Nanobody edits against the UPF0102 protein C7K55_02640

The target is C7K55_02640, a UPF0102 protein from Cyanobacteriota. Its site is a short, mostly helical stretch ending in a loop, and the binder is a 118-residue nanobody. All structures and outcomes here are computed predictions that no measurement has verified.

Target sequence: MARTTARRQGDWAEQRVLRLLLGRGWRLLSRQWACRWGELDLVLEKGGRLLLVEVKGRSNCGPDNWGAGALRRGKRQRLGRAWHCWLEEHPVWAESSVELVFALVPLAPAPGPVRWIRADY

Starting binder: EVQLVESGGGLVQPGGSLTLSCAASGFTFSDSFMAWYRQAPGKKRELVAAIGRKGTGSYMDSVKGRFTISRDNAKNSVYLQMNSLRAEDTAVYYCARLEPYSFRRSSWGQGTLVTVSS

Predicted structure:
Amino acid sequence: MARTTARRQGDWAEQRVLRLLLGRGWRLLSRQWACRWGELDLVLEKGGRLLLVEVKGRSNCGPDNWGAGALRRGKRQRLGRAWHCWLEEHPVWAESSVELVFALVPLAPAPGPVRWIRADY
Amino acid sequence: EVQLVESGGGLVQPGGSLTLSCAASGFTFSDSFMAWYRQAPGKKRELVAAIGRKGTGSYMDSVKGRFTISRDNAKNSVYLQMNSLRAEDTAVYYCARLEPYSFRRSSWGQGTLVTVSS
Repeated sequence: MARTTARRQGDWAEQRVLRLLLGRGWRLLSRQWACRWGELDLVLEKGGRLLLVEVKGRSNCGPDNWGAGALRRGKRQRLGRAWHCWLEEHPVWAESSVELVFALVPLAPAPGPVRWIRADY
Repeated sequence: EVQLVESGGGLVQPGGSLTLSCAASGFTFSDSFMAWYRQAPGKKRELVAAIGRKGTGSYMDSVKGRFTISRDNAKNSVYLQMNSLRAEDTAVYYCARLEPYSFRRSSWGQGTLVTVSS
């Protein structure tokens, strides 16, 4: 099993986001869930509402570069397909509301807060 | 016209088992998610289990491990196997069609009564 620095940083960022959401009363439904069309980082539930969280570690992102990459049309299409596959496997949530959120996690030695960006898909 | 006809309800002792059936017509069954809801007297109707088009079932926590949902697309039917029944499971059980990816309303049938009593 090989692990890269980027993979370790991604896993760390995702764990930090998960801890924050669990502490706010969210319940984890799926983590690193994949199908043939894509991957979902975190799917959580609170009070019947769903949260789909995509996590990205950042070390050197400007606001403009970051925004363009996070909201690319192709990425949103892949997330939409992965979401439809997820619902096929978890149909009790088929009529629940869902919100897509991007979580940007600082990776620098002096960590800052997680930035949360809501998106509609 | 969409029709959903539930059957298989009855009186059973705690710890017992029952199988509910739902016969569906008036829509393309294989394209729909299907679900079972229940409503106890004086309570809101609640989701119990649902099944996707490819046969993957999922369950609310209150019935996980005790109930199994299944479907037979050739017979346009969905089933709910209920094991280890408890008094709290007493309710009218409704079969429903779910519309994922759409704002259309769910459809459901007339219900079948399940009574779990000593």

The site comprises target His84, Leu87, Glu88, Glu89, Pro91, Val92 and Ala94 in helices, with His90 and Glu95 in loops. Numbering is sequential along each chain and follows no antibody scheme. Each step edits the template, meaning the best design so far.

1. Binder Ser58, in CDR2, rests against target Pro91 and Val92 and hydrogen-bonds to the Val92 backbone. Does Ser58 to Lys give better predicted affinity than the template has? Prediction: No, far poorer. The variant has no reliable pose, and a long, charged side chain may not fit here.

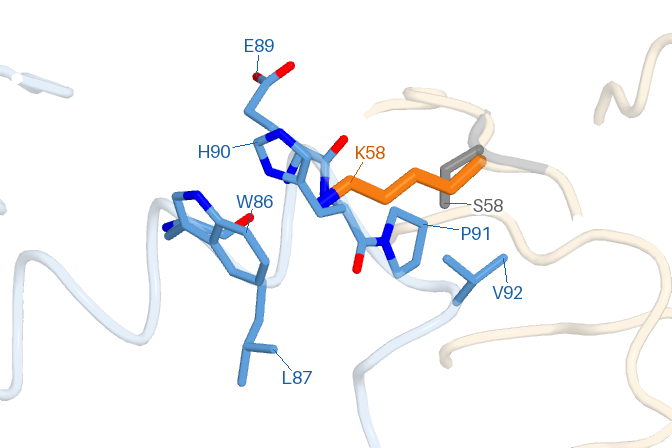
Ser58 to Lys overlaid near target Glu89, His90, Pro91 and Val92, with the old side chain gray, the new one orange and target residues blue. These views use one predicted model apiece and draw its polar contacts as dashes; a bond that most other predictions lack is treated as absent in the text.

2. Suppose only edits expected to improve binding are worth making. Does Ser58 to Ile, at the same contact with target Pro91 and Val92, qualify? Prediction: It doesn't; binding drops sharply. The binder cannot be placed with confidence. Isoleucine adds branched bulk and removes the hydroxyl, and either could matter.

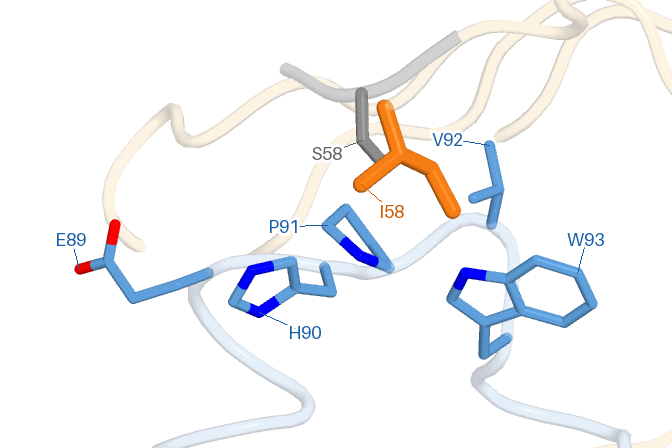
Ser58 to Ile overlaid near target His90, Pro91 and Val92.

3. Binder Ala50, in CDR2, also lies against target Pro91 and Val92. Does Ala50 to Ile disrupt the modelled association? Prediction: Yes, severely. No dependable pose emerges, which suggests little room beyond alanine's methyl group.

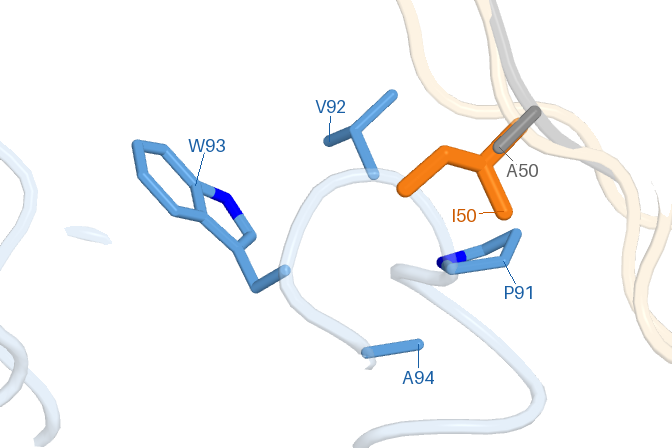
Ala50 to Ile overlaid near target Pro91, Val92 and Ala94.

4. Does Ser58 to Met, replacing the binder's hydrogen-bonding serine beside target Pro91 and Val92, give better computed affinity? Prediction: No, much poorer. The pose is uncertain. Methionine is flexible and neutral, so excess length or the missing polar group is the likely problem.

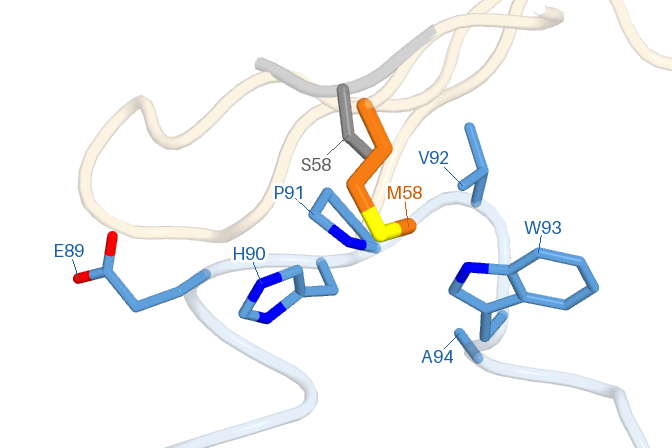
Ser58 to Met overlaid near target His90, Pro91 and Val92.

5. Binder Arg53, in CDR2, makes a salt bridge and a backbone hydrogen bond with target Glu88. Does Arg53 to Thr qualify as a predicted gain? Prediction: It qualifies; binding goes up, and this becomes the template. Thr53 keeps the backbone bond, adds another hydrogen bond to Glu88 and nestles against it. Binder Pro100 gains contact with target Ala94, while binder Lys54 loses its backbone bond to Glu88. A compact polar group seems to suit this glutamate better than a long, mobile cation.

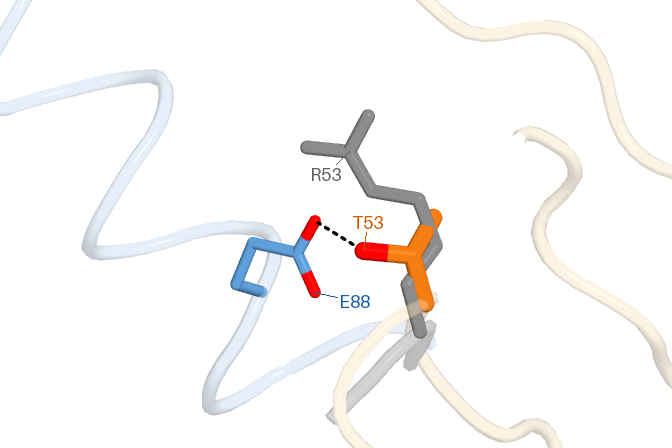
Arg53 to Thr beside target Glu88.

6. Binder Leu98, in CDR3, leans on target Glu95. Does Leu98 to Gln disrupt the predicted association? Prediction: Yes, badly. No trustworthy pose is found. The two side chains are similar in size, so leucine's nonpolar surface or shape probably matters, even beside a charged residue.

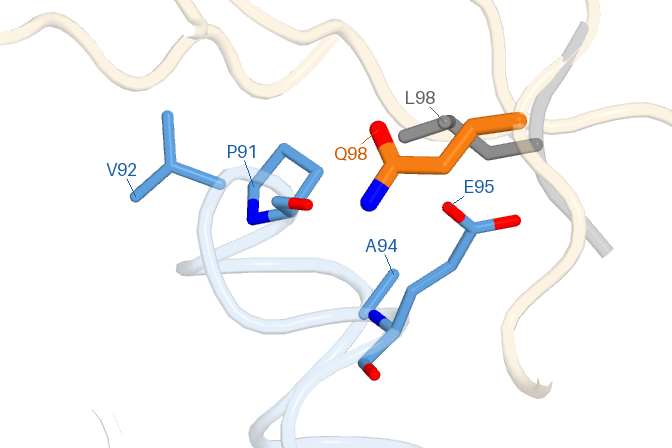
Leu98 to Gln overlaid near target Val92, Ala94 and Glu95.

7. In the binder's CDR2, Thr56 touches target Glu89, while Ser58 now meets His90 as well as Pro91 and Val92. Do Thr56 to Glu and Ser58 to Thr together give better modelled affinity? Prediction: No, far poorer. The placement is unreliable. Glu56 might repel target Glu89, or the extra methyl of Thr58 might crowd its neighbours, but the effects cannot be separated.

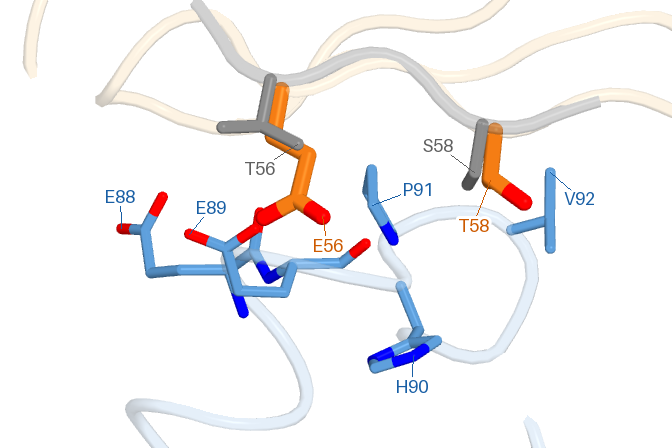
Thr56 to Glu and Ser58 to Thr overlaid near target Glu89, His90, Pro91 and Val92.

8. Binder Arg97, in CDR3, only grazes target Glu95. Does Arg97 to Ser qualify as an expected improvement? Prediction: It doesn't; binding falls steeply. There is no convincing pose. So faint a contact does not explain the loss, though the arginine may support the loop's shape.

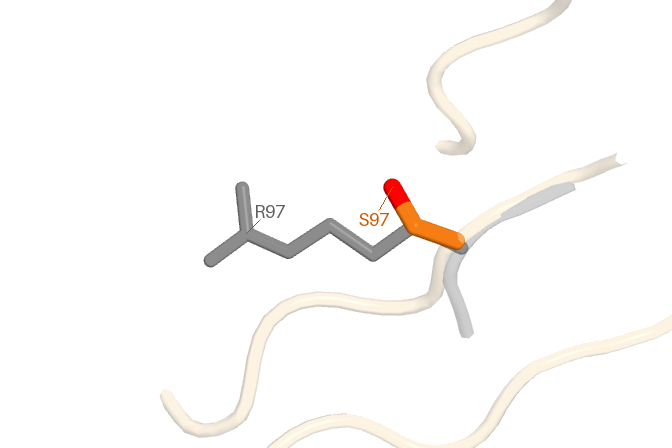
Arg97 to Ser in overlay, with no target residue close enough to draw.

9. Binder Ser102, in CDR3, has no lasting contact with the target. Does Ser102 to Gly disrupt the computed association? Prediction: No, association is promoted, and this becomes the template. Gly102 makes no lasting contact either. Binder framework Tyr37 gains a hydrogen bond to target Glu95 as binder Ser106 loses its own, and binder Pro100 loses its contact with target Ala94. Glycine's backbone freedom may let the loop settle more comfortably.

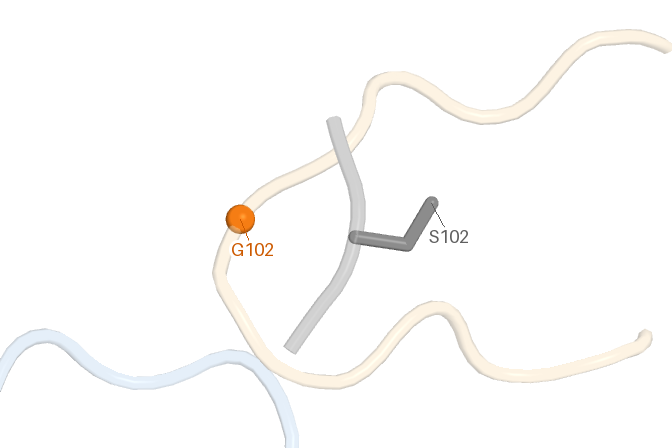
Ser102 to Gly in overlay, with no target residue close enough to draw.

10. Binder Tyr59, in CDR2, brushes target Val92, and binder Tyr101, in CDR3, hydrogen-bonds to target His84. Do Tyr59 to Phe and Tyr101 to Asn give better predicted affinity? Prediction: No, about equal, so the template stays. Phe59 still brushes Val92, while Asn101 has no consistent partner. The bond to His84 may therefore be dispensable, unless the edits offset each other.

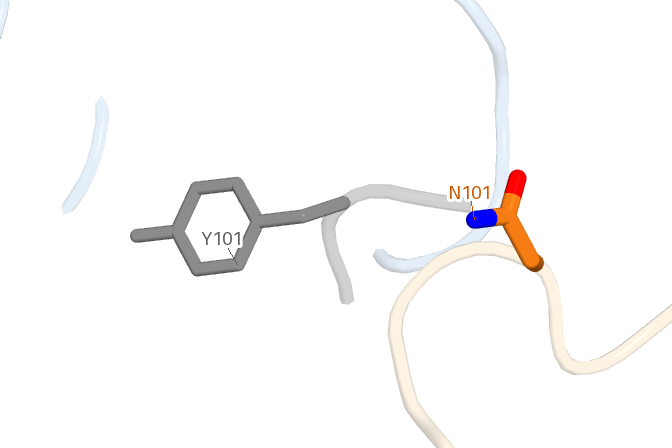
Tyr101 to Asn in overlay, with no target residue close enough to draw.

11. Binder Phe33, in CDR1, lies across target Leu87, Glu88, Pro91 and Ala94. Does Phe33 to Val qualify as a modelled gain? Prediction: It doesn't; binding goes far down. The pose is unresolved. Valine is also nonpolar but is probably too short to cover the surface that the ring spans.

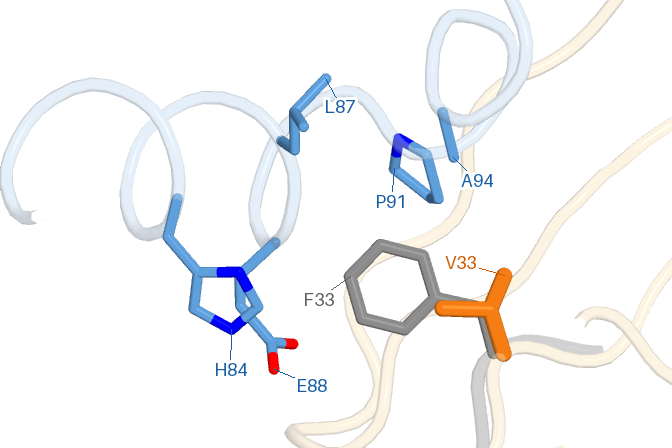
Phe33 to Val overlaid near target Leu87, Glu88, Pro91 and Ala94.

12. Binder Ser58 sits against target His90, Pro91 and Val92, and binder Glu99, in CDR3, makes a backbone hydrogen bond to target Glu95. Do Ser58 to Asp and Glu99 to Tyr disrupt the predicted association? Prediction: No, association is promoted, and both edits enter the template. Asp58 keeps serine's contacts, including the bond to the Val92 backbone, Tyr99 keeps the bond to Glu95, and binder Phe33 now also reaches target His84. Aspartate is apparently short and polar enough to fit, and removing Glu99 may ease repulsion from Glu95. Neither edit can be credited alone.

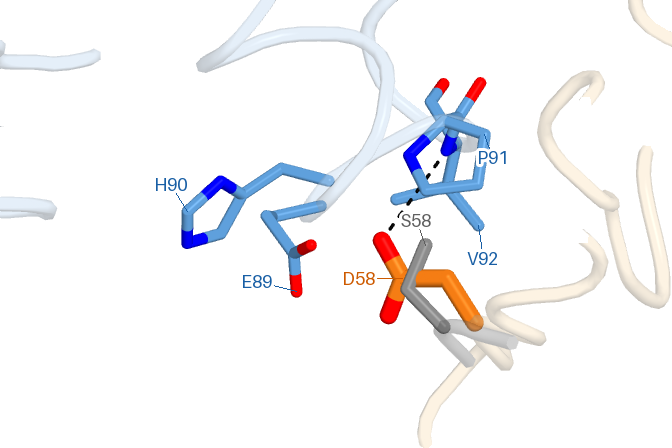
Ser58 to Asp beside target His90, Pro91 and Val92.

13. Binder Pro100, in CDR3, again rests on target Ala94 in this template. Does Pro100 to Asn give better computed affinity? Prediction: No, far poorer. Asn100 only skims target His84 and Ala94. Binder Tyr101 loses its bond to His84, and binder Arg105 loses a salt bridge to target Glu95, although binder Ser106 regains its bond there. Proline's rigid ring probably holds the loop in register.

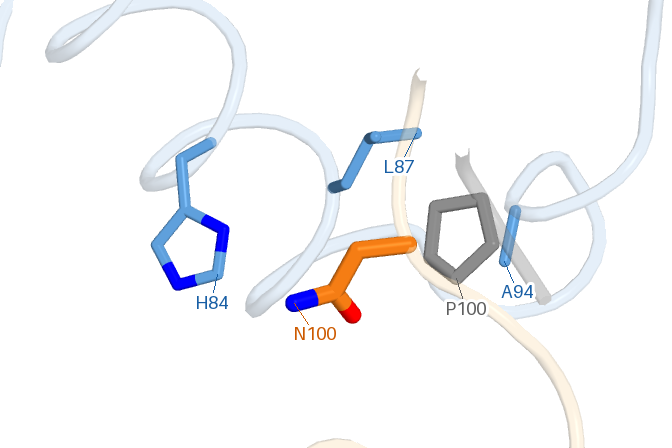
Pro100 to Asn beside target His84, Leu87 and Ala94.

14. Binder Thr56 lies against target Glu89. Does Thr56 to Lys qualify as a predicted improvement? Prediction: It doesn't; binding is flat, and the template stays. Lys56 touches Glu89 without forming a salt bridge, so merely placing an opposite charge nearby seems to add little.

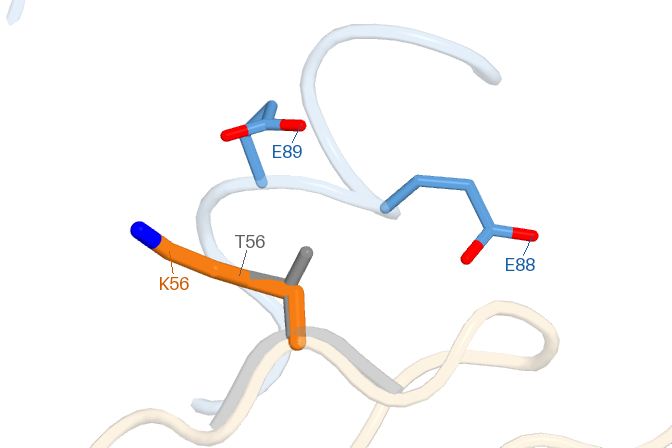
Thr56 to Lys beside target Glu88 and Glu89.

15. Binder Leu98 now contacts target Ala94 as well as Glu95. Does Leu98 to Tyr disrupt the modelled association? Prediction: Yes, association weakens. Tyr98 touches the same residues, so the contacts alone do not explain the decline. The larger, flat ring may fit less well than leucine.

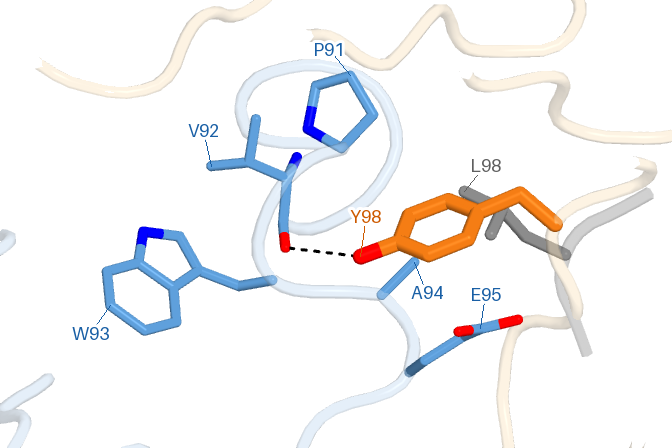
Leu98 to Tyr beside target Val92, Ala94 and Glu95.

16. Binder Phe33 spans target His84, Leu87, Glu88, Pro91 and Ala94, while binder Tyr99 makes a backbone bond to target Glu95. Do Phe33 to Leu and Tyr99 to Ala give better predicted affinity? Prediction: No, much poorer. Leu33 scarcely reaches Glu88 and Ala94, whereas Ala99 keeps the backbone bond. Binder Tyr101 shifts from His84 to target Ser96 and Ser97, and Glu95 trades its salt bridge with binder Arg105 for a hydrogen bond with binder Ser106. Losing the Phe33 ring is a plausible cause, given step 11, but Ala99 may contribute.

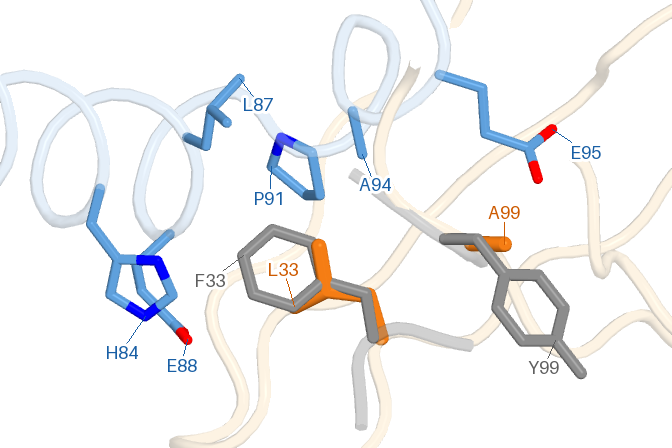
Phe33 to Leu and Tyr99 to Ala beside target His84, Leu87, Glu88, Pro91, Ala94 and Glu95.

The best design overall is the template from step 12, carrying Arg53 to Thr, Ser58 to Asp, Glu99 to Tyr and Ser102 to Gly. It is predicted to bind far better than the starting binder.

Final binder: EVQLVESGGGLVQPGGSLTLSCAASGFTFSDSFMAWYRQAPGKKRELVAAIGTKGTGDYMDSVKGRFTISRDNAKNSVYLQMNSLRAEDTAVYYCARLYPYGFRRSSWGQGTLVTVSS

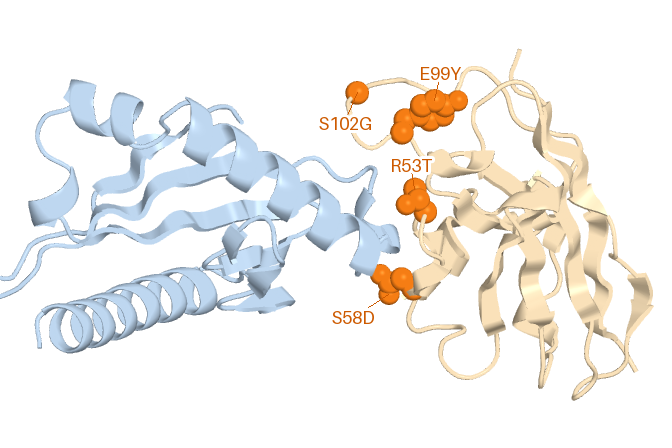
The whole final complex, with the target pale blue, the binder pale orange and side chains that differ from the start as orange spheres.

Against this target, the predictions favor a binder with a broad phenylalanine ring at position 33 across the helical surface, and a close fit around target Pro91 and Val92. That fit uses a small Ala50 and a short polar residue at 58, Asp or Ser, that can bond to the Val92 backbone, with framework Leu47 and Met60 alongside. Facing target Glu88, binder position 53 fares better with threonine than with arginine.

Around target Ala94 and Glu95, the predictions favor a CDR3 with nonpolar Leu98, rigid Pro100, flexible Gly102 and Arg97 retained. Binder Tyr37, Arg105 and a backbone bond from Tyr99 supply the polar contacts to Glu95. The edits to avoid are added bulk at binder position 50, long or bulky nonpolar side chains at 58, smaller ones at 33, glutamine or tyrosine at 98, and loss of Arg97 or Pro100.